# Antibody Fv design against a type II toxin-antitoxin HigB family toxin from the FCB group

Target sequence: MRVISRKPLNEFARLYPDSQPGLSAWWKIMKAKSYERPSALKRDFPSASFIGGETTVFNIGGNKYRLVANIVYTMRTVFVEGVYTHIEYDRLTRAGLLGS

Starting Fv, with VH and VL each numbered sequentially: VH: EVQLVESGGGLVQPGGSLRLSCAASGFTFGILIFHWVRQAPGKGLEWVASIIRYFGITSYADSVKGRFTISADTSKNTAYLQMNSLRAEDTAVYYCARTRRGFGSGPGGINILLYYWGQGTLVTVSS VL: DIQMTQSPSSLSASVGDRVTITCRASQSIDDELAWYQQKPGKAPKLLIYSASYLYSGVPSRFSGSRSGTDFTLTISSLQPEDFATYYCQQSDNDRATFGQGTKVEIK

Structure prediction before any mutation:
């Protein structure tokens, strides 16, 4: 997949260094694979959540962190919307600020 | 449709103050991220300030730091630029801009992608 | 701050010509580059984001590419409506820098 971009992953890892191994692993898999549809993605990321539209949520570092992405399968492109702690993700979800 | 409308521009003397507003309308999802970009007459674009309101993160160009303050009111979907200690070189058209959604922005920083633009408001600083 | 060196500062071309505008970053910025078009008296419009991603509704004659720290905007066949000033823009550490602009004039 084309991943746009690694910058938010690196910035989040600076604030939360224990997220770096999980974010790096996620990055490597996404760069190496080309997914045609959500079911293909789910095989490599069984805990991924599809929350409407093209929004997909990945668990990073067990359940500590969430990577939120918009995935356009026809373009083989993953847009990183943001990386959040579990607590911030829950707050943003309750506030209706995630997805579209 | 998303629309951005700037207001509050005008003529002001050096050392004076002015407050710009950017009212956003239309259906928008995501974290509120506002930007101000200015353009002096006949010159290029200069980024001025950005805010990600939910995380309380602000950023400023060195040319305005300490003089300008960006803020946002989520209940009104509106951003503000408070401009103090104005100088002749602050004379410009001021554009409000927004990112479509979080788009790489979060607690680690602001992604400055100027997806939506207003039509601008003119600020003239002159004696 | 990262400097964006944009060239040329102006050019004249005929309708149908291939036009190339370049931006060079003073250091690595990955794909974190956008291109904007601005017509006289108008607000800028986003053309390309993430170096090569065409914004919705932008004609397919526009394209972007990257080679290291060199970024290129290409118009494959210049049209009369493409008379404008073009800006590249990067974002780093919550800050943004524009190139100085390229004015495209039709012969």
């Amino acid at each position: 997949m084309r991943v746009i971009s690694r910058k938010p992953l690196n910035e989040f890892a600076r604030l939360y260094p224990d997220s770096q191994p999980g974010l790096s692993a996620w990055w490597k898999i996404m760069k190496a694979k080309s997914y045609e549809r959500p079911s293909a993605l789910k095989r490599d990321f069984p805990s991924a959540s599809f929350i409407g539209g093209e929004t997909t949520v990945f668990n990073i570092g067990g359940n500590k962190y969430r990577l939120v992405a918009n995935i356009v399968y026809t373009m083989r492109t993953v847009f990183v919307e943001g990386v959040y702690t579990h607590i911030e993700y829950d707050r943003l979800t309750r506030a209706g600020l995630l997805g579209s | 449709e998303v629309q951005l409308v700037e207001s509050g521009g005008g003529l002001v003397q050096p050392g004076g103050s002015l407050r710009l507003s950017c009212a956003a309308s239309g259906f928008t999802f995501g974290i509120l991220i506002f930007h101000w970009v200015r353009q002096a007459p006949g010159k290029g674009l200069e980024w001025v300030a950005s805010i990600i309101r939910y995380f309380g993160i602000t950023s400023y160009a060195d040319s305005v730091k300490g003089r300008f303050t960006i803020s946002a009111d989520t209940s009104k979907n509106t951003a503000y630029l408070q401009m103090n200690s104005l100088r002749a070189e602050d004379t410009a058209v001021y554009y409000c801009a927004r990112t479509r959604r979080g788009f790489g922005s979060g607690p680690g920083g602001i992604n400055i992608l100027l997806y939506y633009w207003g039509q601008g408001t003119l600020v003239t600083v002159s004696s | 701050d990262i400097q964006m060196t944009q060239s040329p500062s102006s050019l004249s071309a005929s309708v149908g010509d291939r036009v190339t505008i370049t931006c060079r970053a003073s250091q690595s910025i990955d794909d974190e580059l956008a291109w904007y078009q601005q017509k006289p008296g108008k607000a800028p419009k986003l053309l390309i984001y993430s170096a090569s991603y065409l914004y919705s509704g932008v004609p397919s004659r526009f394209s972007g590419s990257r080679s290291g720290t060199d970024f290129t905007l290409t118009i494959s066949s210049l049209q009369p409506e493409d008379f404008a000033t073009y800006y590249c823009q990067q974002s780093d550490n919550d800050r943004a820098t524009f190139g100085q602009g390229t004015k495209v004039e039709i012969k």

All structures and effects here are computed predictions, with nothing measured in the lab.

## Trial 1: VL D to L at position 92 and N to R at position 93

VL D92 and N93, in CDR-L3, only graze target K7. Predicted binding is much weaker. The variant has no reliable pose, but losing an acid and adding a base beside a lysine may be unfavorable.

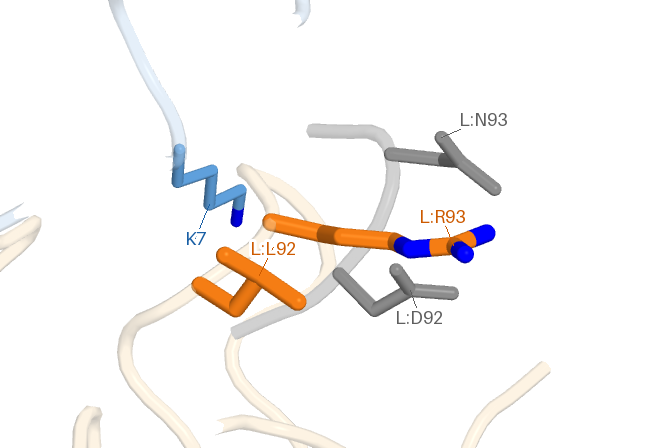
VL L92 and R93 overlaid on the baseline pose near target K7, with old side chains gray, new ones orange and target residues blue. These views use one predicted model apiece and draw its polar contacts as dashes; some don't hold up in repeat predictions, and the text doesn't count them.

## Trial 2: VH G to K at position 109; VL Y to F at position 53

VH G109 brushes target E11, while VL Y53 packs against target R2, M75 and F79. The pair is predicted to impair binding severely. No dependable complex emerges to show whether the added lysine or the missing hydroxyl is responsible.

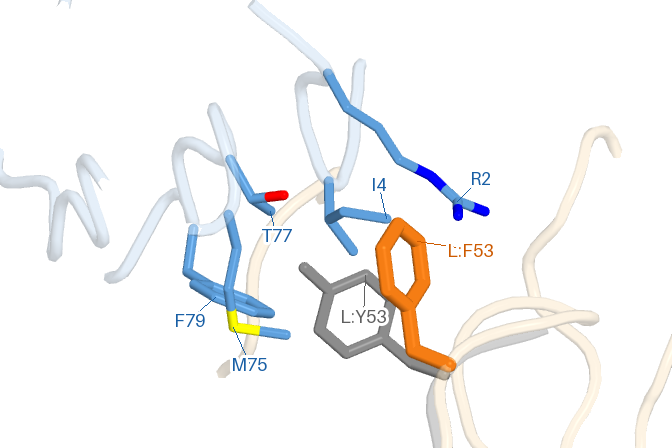
VL F53 replacing Y53, overlaid on the baseline pose near target R2, M75 and F79.

## Trial 3: VH T to D at position 99, F to L at position 103 and S to L at position 105; VL E to D at position 32

VH F103 rests on target F79 and shares a main-chain hydrogen bond with E81. VH S105 skims target E81, G82 and Y84, and VH T99 makes no lasting contact. VL E32 hydrogen-bonds to target S5 and lies against K7.

The predicted effect is negative, and the pose becomes uncertain. Trimming VH F103 and VL E32 could loosen two contacts at once.

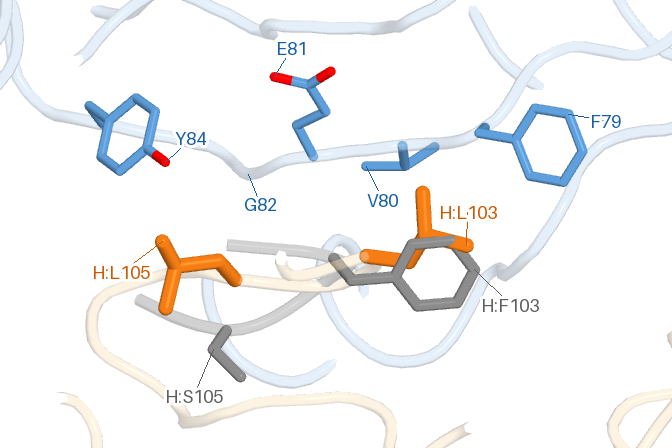
VH L103 and L105 replacing F103 and S105, near target F79, E81 and Y84.

## Trial 4: VH F to Y at position 55, G to E at position 104 and S to R at position 105; VL Y to R at position 49

VH F55 packs on target Y84, and the framework residue VL Y49 on target F79. VH G104 bonds backbone to backbone with target V80 and E81, with VH S105 lightly touching alongside.

Predicted binding is weaker, with no trustworthy pose. One possibility is that the glutamate disrupts the backbone pairing while bringing like charge near target E81.

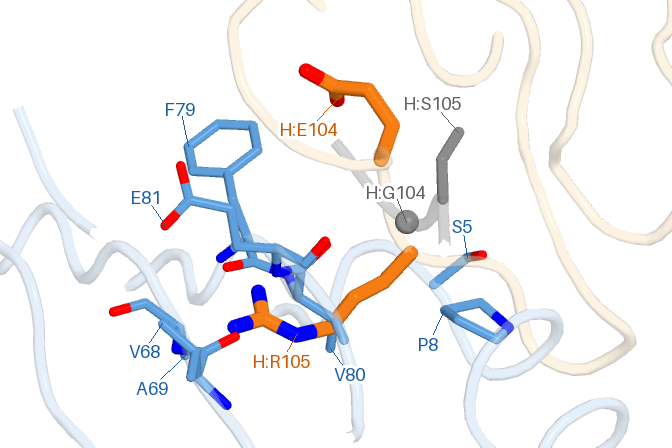
VH E104 and R105 replacing G104 and S105, overlaid on the baseline pose near target V80 and E81.

## Trial 5: VH G to P at position 104; VL D to G at position 92

VH G104 pairs with the strand at target V80 and E81, and VL D92 sits at the fringe of target K7. These swaps are predicted to impair binding greatly. The complex is unresolved, though proline, with a constrained backbone and no amide hydrogen, plausibly spoils the pairing.

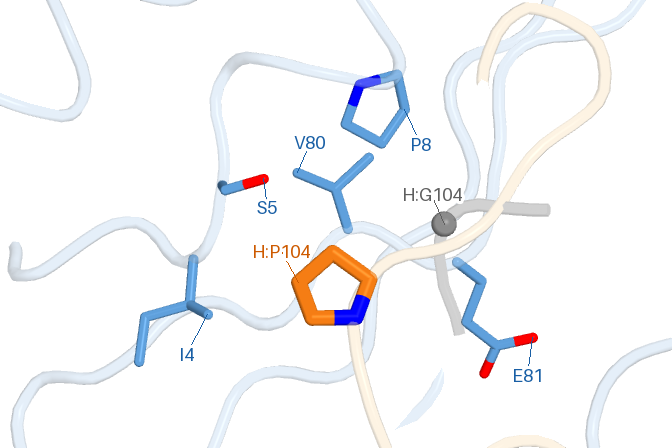
VH P104 replacing G104, near target V80 and E81.

## Trial 6: VL Y to W at position 49 and Y to M at position 53

Both tyrosines contact target F79, and VL Y53 also covers target R2 and M75. The predicted effect is negative. Without a firm pose the cause is open, but this patch may need the tyrosines' shape as well as hydrophobicity.

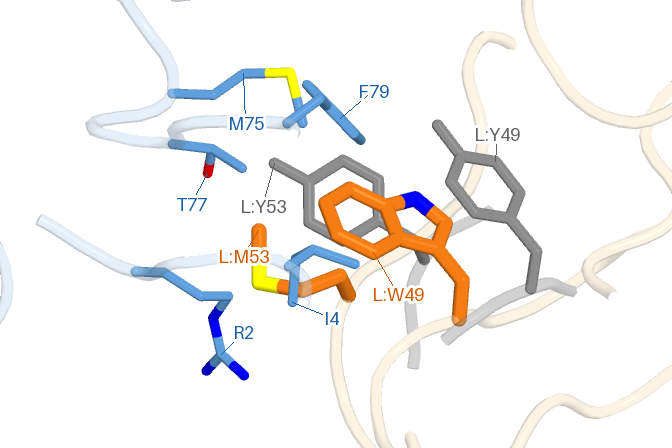
VL W49 and M53 replacing the tyrosines, near target R2, M75 and F79.

## Trial 7: VH G to D at position 106; VL Y to L at position 49

VH G106 just reaches target Y84, and VL Y49 leans on target F79. Predicted binding is far weaker, and the Fv cannot be placed with confidence. Every VL Y49 replacement so far accompanies a loss, which suggests the tyrosine matters, although none is tested alone.

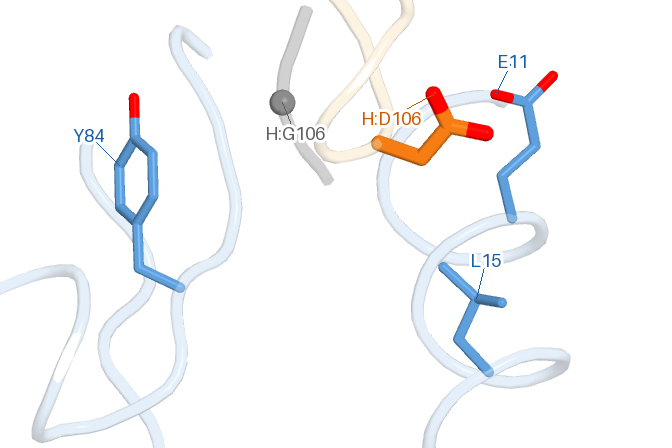
VH D106 replacing G106, near target E11, L15 and Y84.

## Trial 8: VH Y to F at position 54; VL S to D at position 52

VH Y54, in CDR-H2, packs against target L92 and L97. VL S52, in CDR-L2, hydrogen-bonds to target R2. The pair is predicted to improve binding greatly and becomes the baseline.

VL D52 now forms a salt bridge with target R2. VH F54 keeps both leucines and adds target R91, while VH P107 gains target E88. Charge pairing and a less polar ring against the leucines could both contribute.

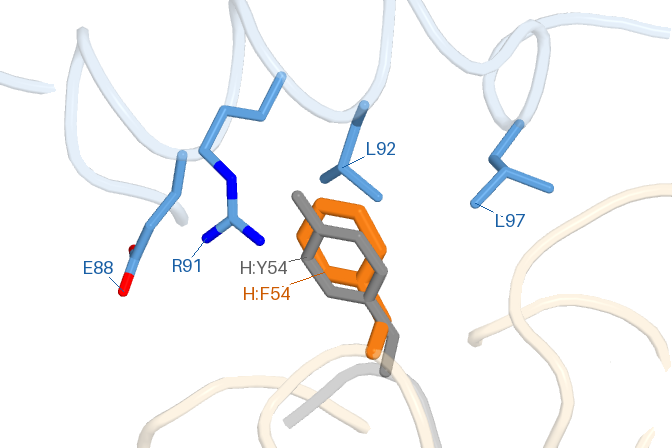
VH F54 replacing Y54, near target R91, L92 and L97.

## Trial 9: VH G to R at position 104 and P to M at position 107

VH G104 makes the main-chain bonds to target V80 and E81, and VH P107 nestles against target F12, Y84 and E88. The predicted effect is strongly negative. No convincing pose remains, perhaps because long side chains distort this compact stretch of CDR-H3.

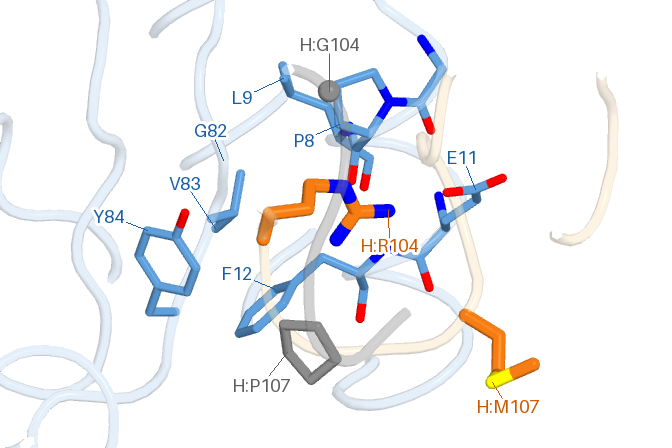
VH R104 and M107 replacing G104 and P107, overlaid on the baseline pose near target F12 and Y84.

## Trial 10: VH F to Y at position 54 and R to T at position 101

VH F54 lies on target R91, L92 and L97. VH R101 forms a salt bridge with target E81 and hydrogen-bonds to N70 and the G99 backbone. Predicted binding is much weaker.

VH Y54 loses target R91, and VH T101 merely brushes target E81, G99 and S100. A short, neutral threonine presumably cannot replace arginine's polar network, though the restored hydroxyl may also cost something.

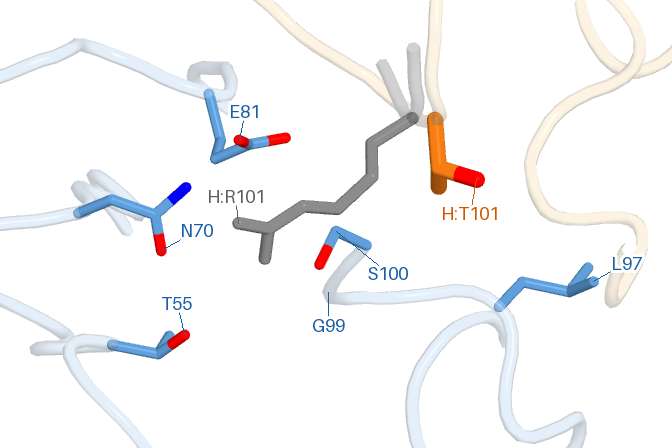
VH T101 replacing R101, near target N70, E81 and G99.

## Trial 11: VH I to P at position 33; VL D to Y at position 92

VH I33, in CDR-H1, has no persistent target contact, and VL D92 grazes target K7. Predicted binding is stronger, so both swaps enter the baseline.

Neither new residue touches more than its predecessor, so direct contacts do not explain the gain. Elsewhere, VH R101 picks up target G99, VH F103 reaches target I4, and VH I110 gains a backbone hydrogen bond with target K7. VH F29 leaves target S100, and VH I31 leaves target Y84. The loops may have resettled, and evidently VL position 92 does not require an acid.

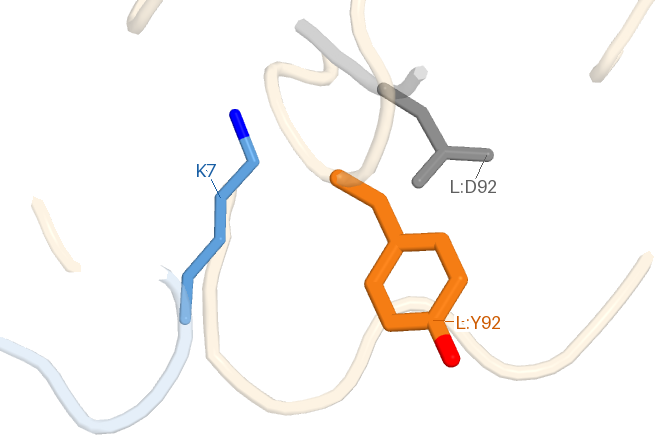
VL Y92 replacing D92, near target K7.

## Trial 12: VH I to V at position 31 and R to K at position 101

VH I31 contacts target L92 and L97. VH R101 now hydrogen-bonds to target T55 and packs along E81 and G99. Predicted binding is essentially unchanged, and the baseline stays.

VH V31 retains only target L92. VH K101 keeps target E81 and G99 and bonds to the S100 backbone, suggesting that another long, positive side chain can serve here.

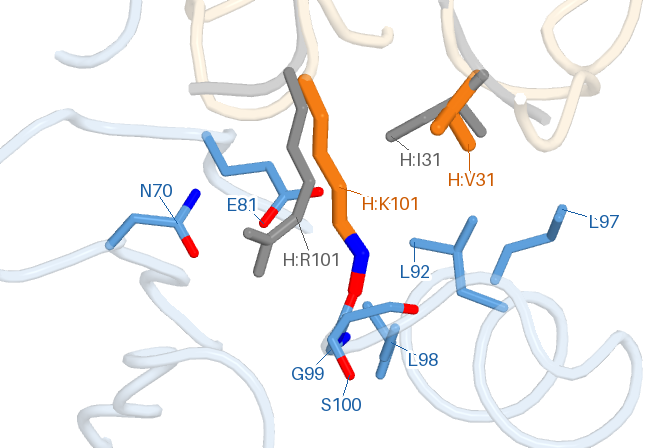
VH V31 and K101 replacing I31 and R101, near target E81, L92, L97 and S100.

## Trial 13: VH F to L at position 103 and P to A at position 107

VH F103 covers target I4 and F79, while VH P107 meets target F12, Y84 and E88. Together the swaps are predicted to impair binding.

Both replacements make only glancing contacts, and VL Y53 loses its packing on target T77. The smaller side chains probably leave these surfaces underfilled.

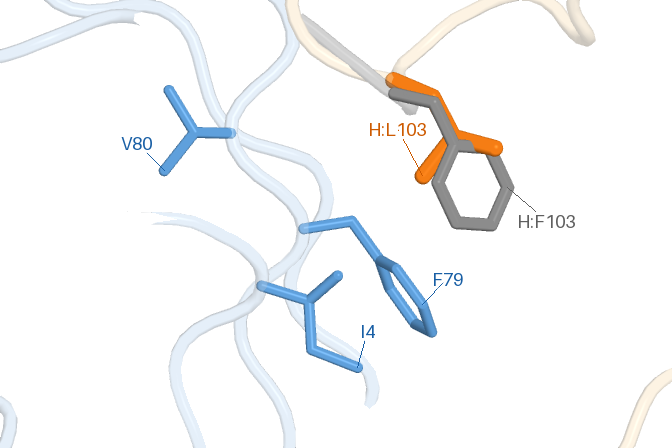
VH L103 replacing F103, near target I4, F79 and V80.

## Trial 14: VH F to Y at position 54 and R to Y at position 101

VH F54 sits against target R91, L92 and L97, and VH R101 against target T55, E81 and G99. Predicted binding is far weaker, with no reliable pose. As in trial 10, lost charge near target E81 is a plausible cause, but it cannot be separated from the return of VH Y54.

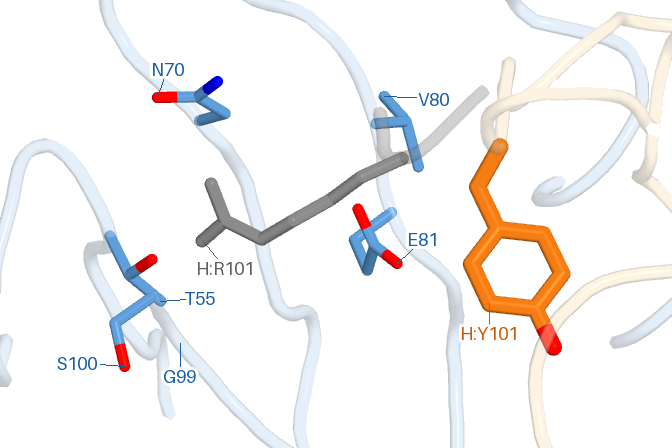
VH Y101 replacing R101, overlaid on the baseline pose near target T55, E81 and G99.

## Trial 15: VH G to K at position 30, I to N at position 31 and Y to A at position 115; VL S to T at position 91

VH G30 skims target L97, VH I31 packs on target L92 and L97, and VH Y115 has no stable contact. VL S91 lightly touches target K7. The predicted effect is positive, and all four swaps are kept.

VL T91 makes a backbone hydrogen bond with target K7 as VH I110 loses its own. VH N31 retains target L97, while VH K30 and A115 add no contacts. VH F29 gains target G99 and S100, VH R101 trades target G99 for N70, and VH F55 leaves target E88. The benefit may come from these shifts, but no single swap can be credited.

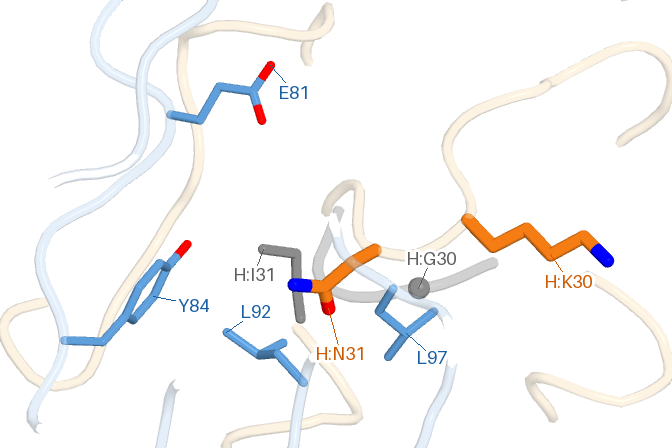
VH K30 and N31 replacing G30 and I31, near target L92 and L97.

## The overall best design

The best design carries the swaps from trials 8, 11 and 15. Its interface is confidently modelled, and its predicted binding is much stronger than at the start.

Final sequence: VH: EVQLVESGGGLVQPGGSLRLSCAASGFTFKNLPFHWVRQAPGKGLEWVASIIRFFGITSYADSVKGRFTISADTSKNTAYLQMNSLRAEDTAVYYCARTRRGFGSGPGGINILLAYWGQGTLVTVSS VL: DIQMTQSPSSLSASVGDRVTITCRASQSIDDELAWYQQKPGKAPKLLIYSADYLYSGVPSRFSGSRSGTDFTLTISSLQPEDFATYYCQQTYNDRATFGQGTKVEIK

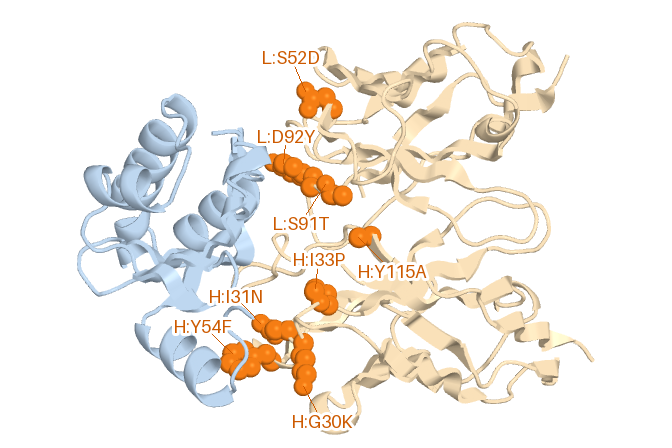
The final complex, with the target pale blue, the binder pale orange and side chains that differ from the start as orange spheres.

## What the predictions favor for this target

Since swaps always come in groups, these preferences are inferences. The predictions favor aromatic cover for the target strands: VH F103 and VL Y49 on I4 and F79, and VL Y53 over R2, I4, M75 and T77. They also favor complementary charges, with VL D52 facing target R2 and arginine or lysine at VH position 101 facing target E81.

On the helical side, the best model uses VH F54 against target R91, L92 and L97, VH F55 on target Y84, and VH P107 against target F12 and E88. VL E32 and T91 provide polar partners for target S5 and K7.

The predictions argue against replacing the VL tyrosines at 49 and 53, shrinking VH F103, neutralizing VH position 101, or changing VH P107 and the glycines around it, especially G104.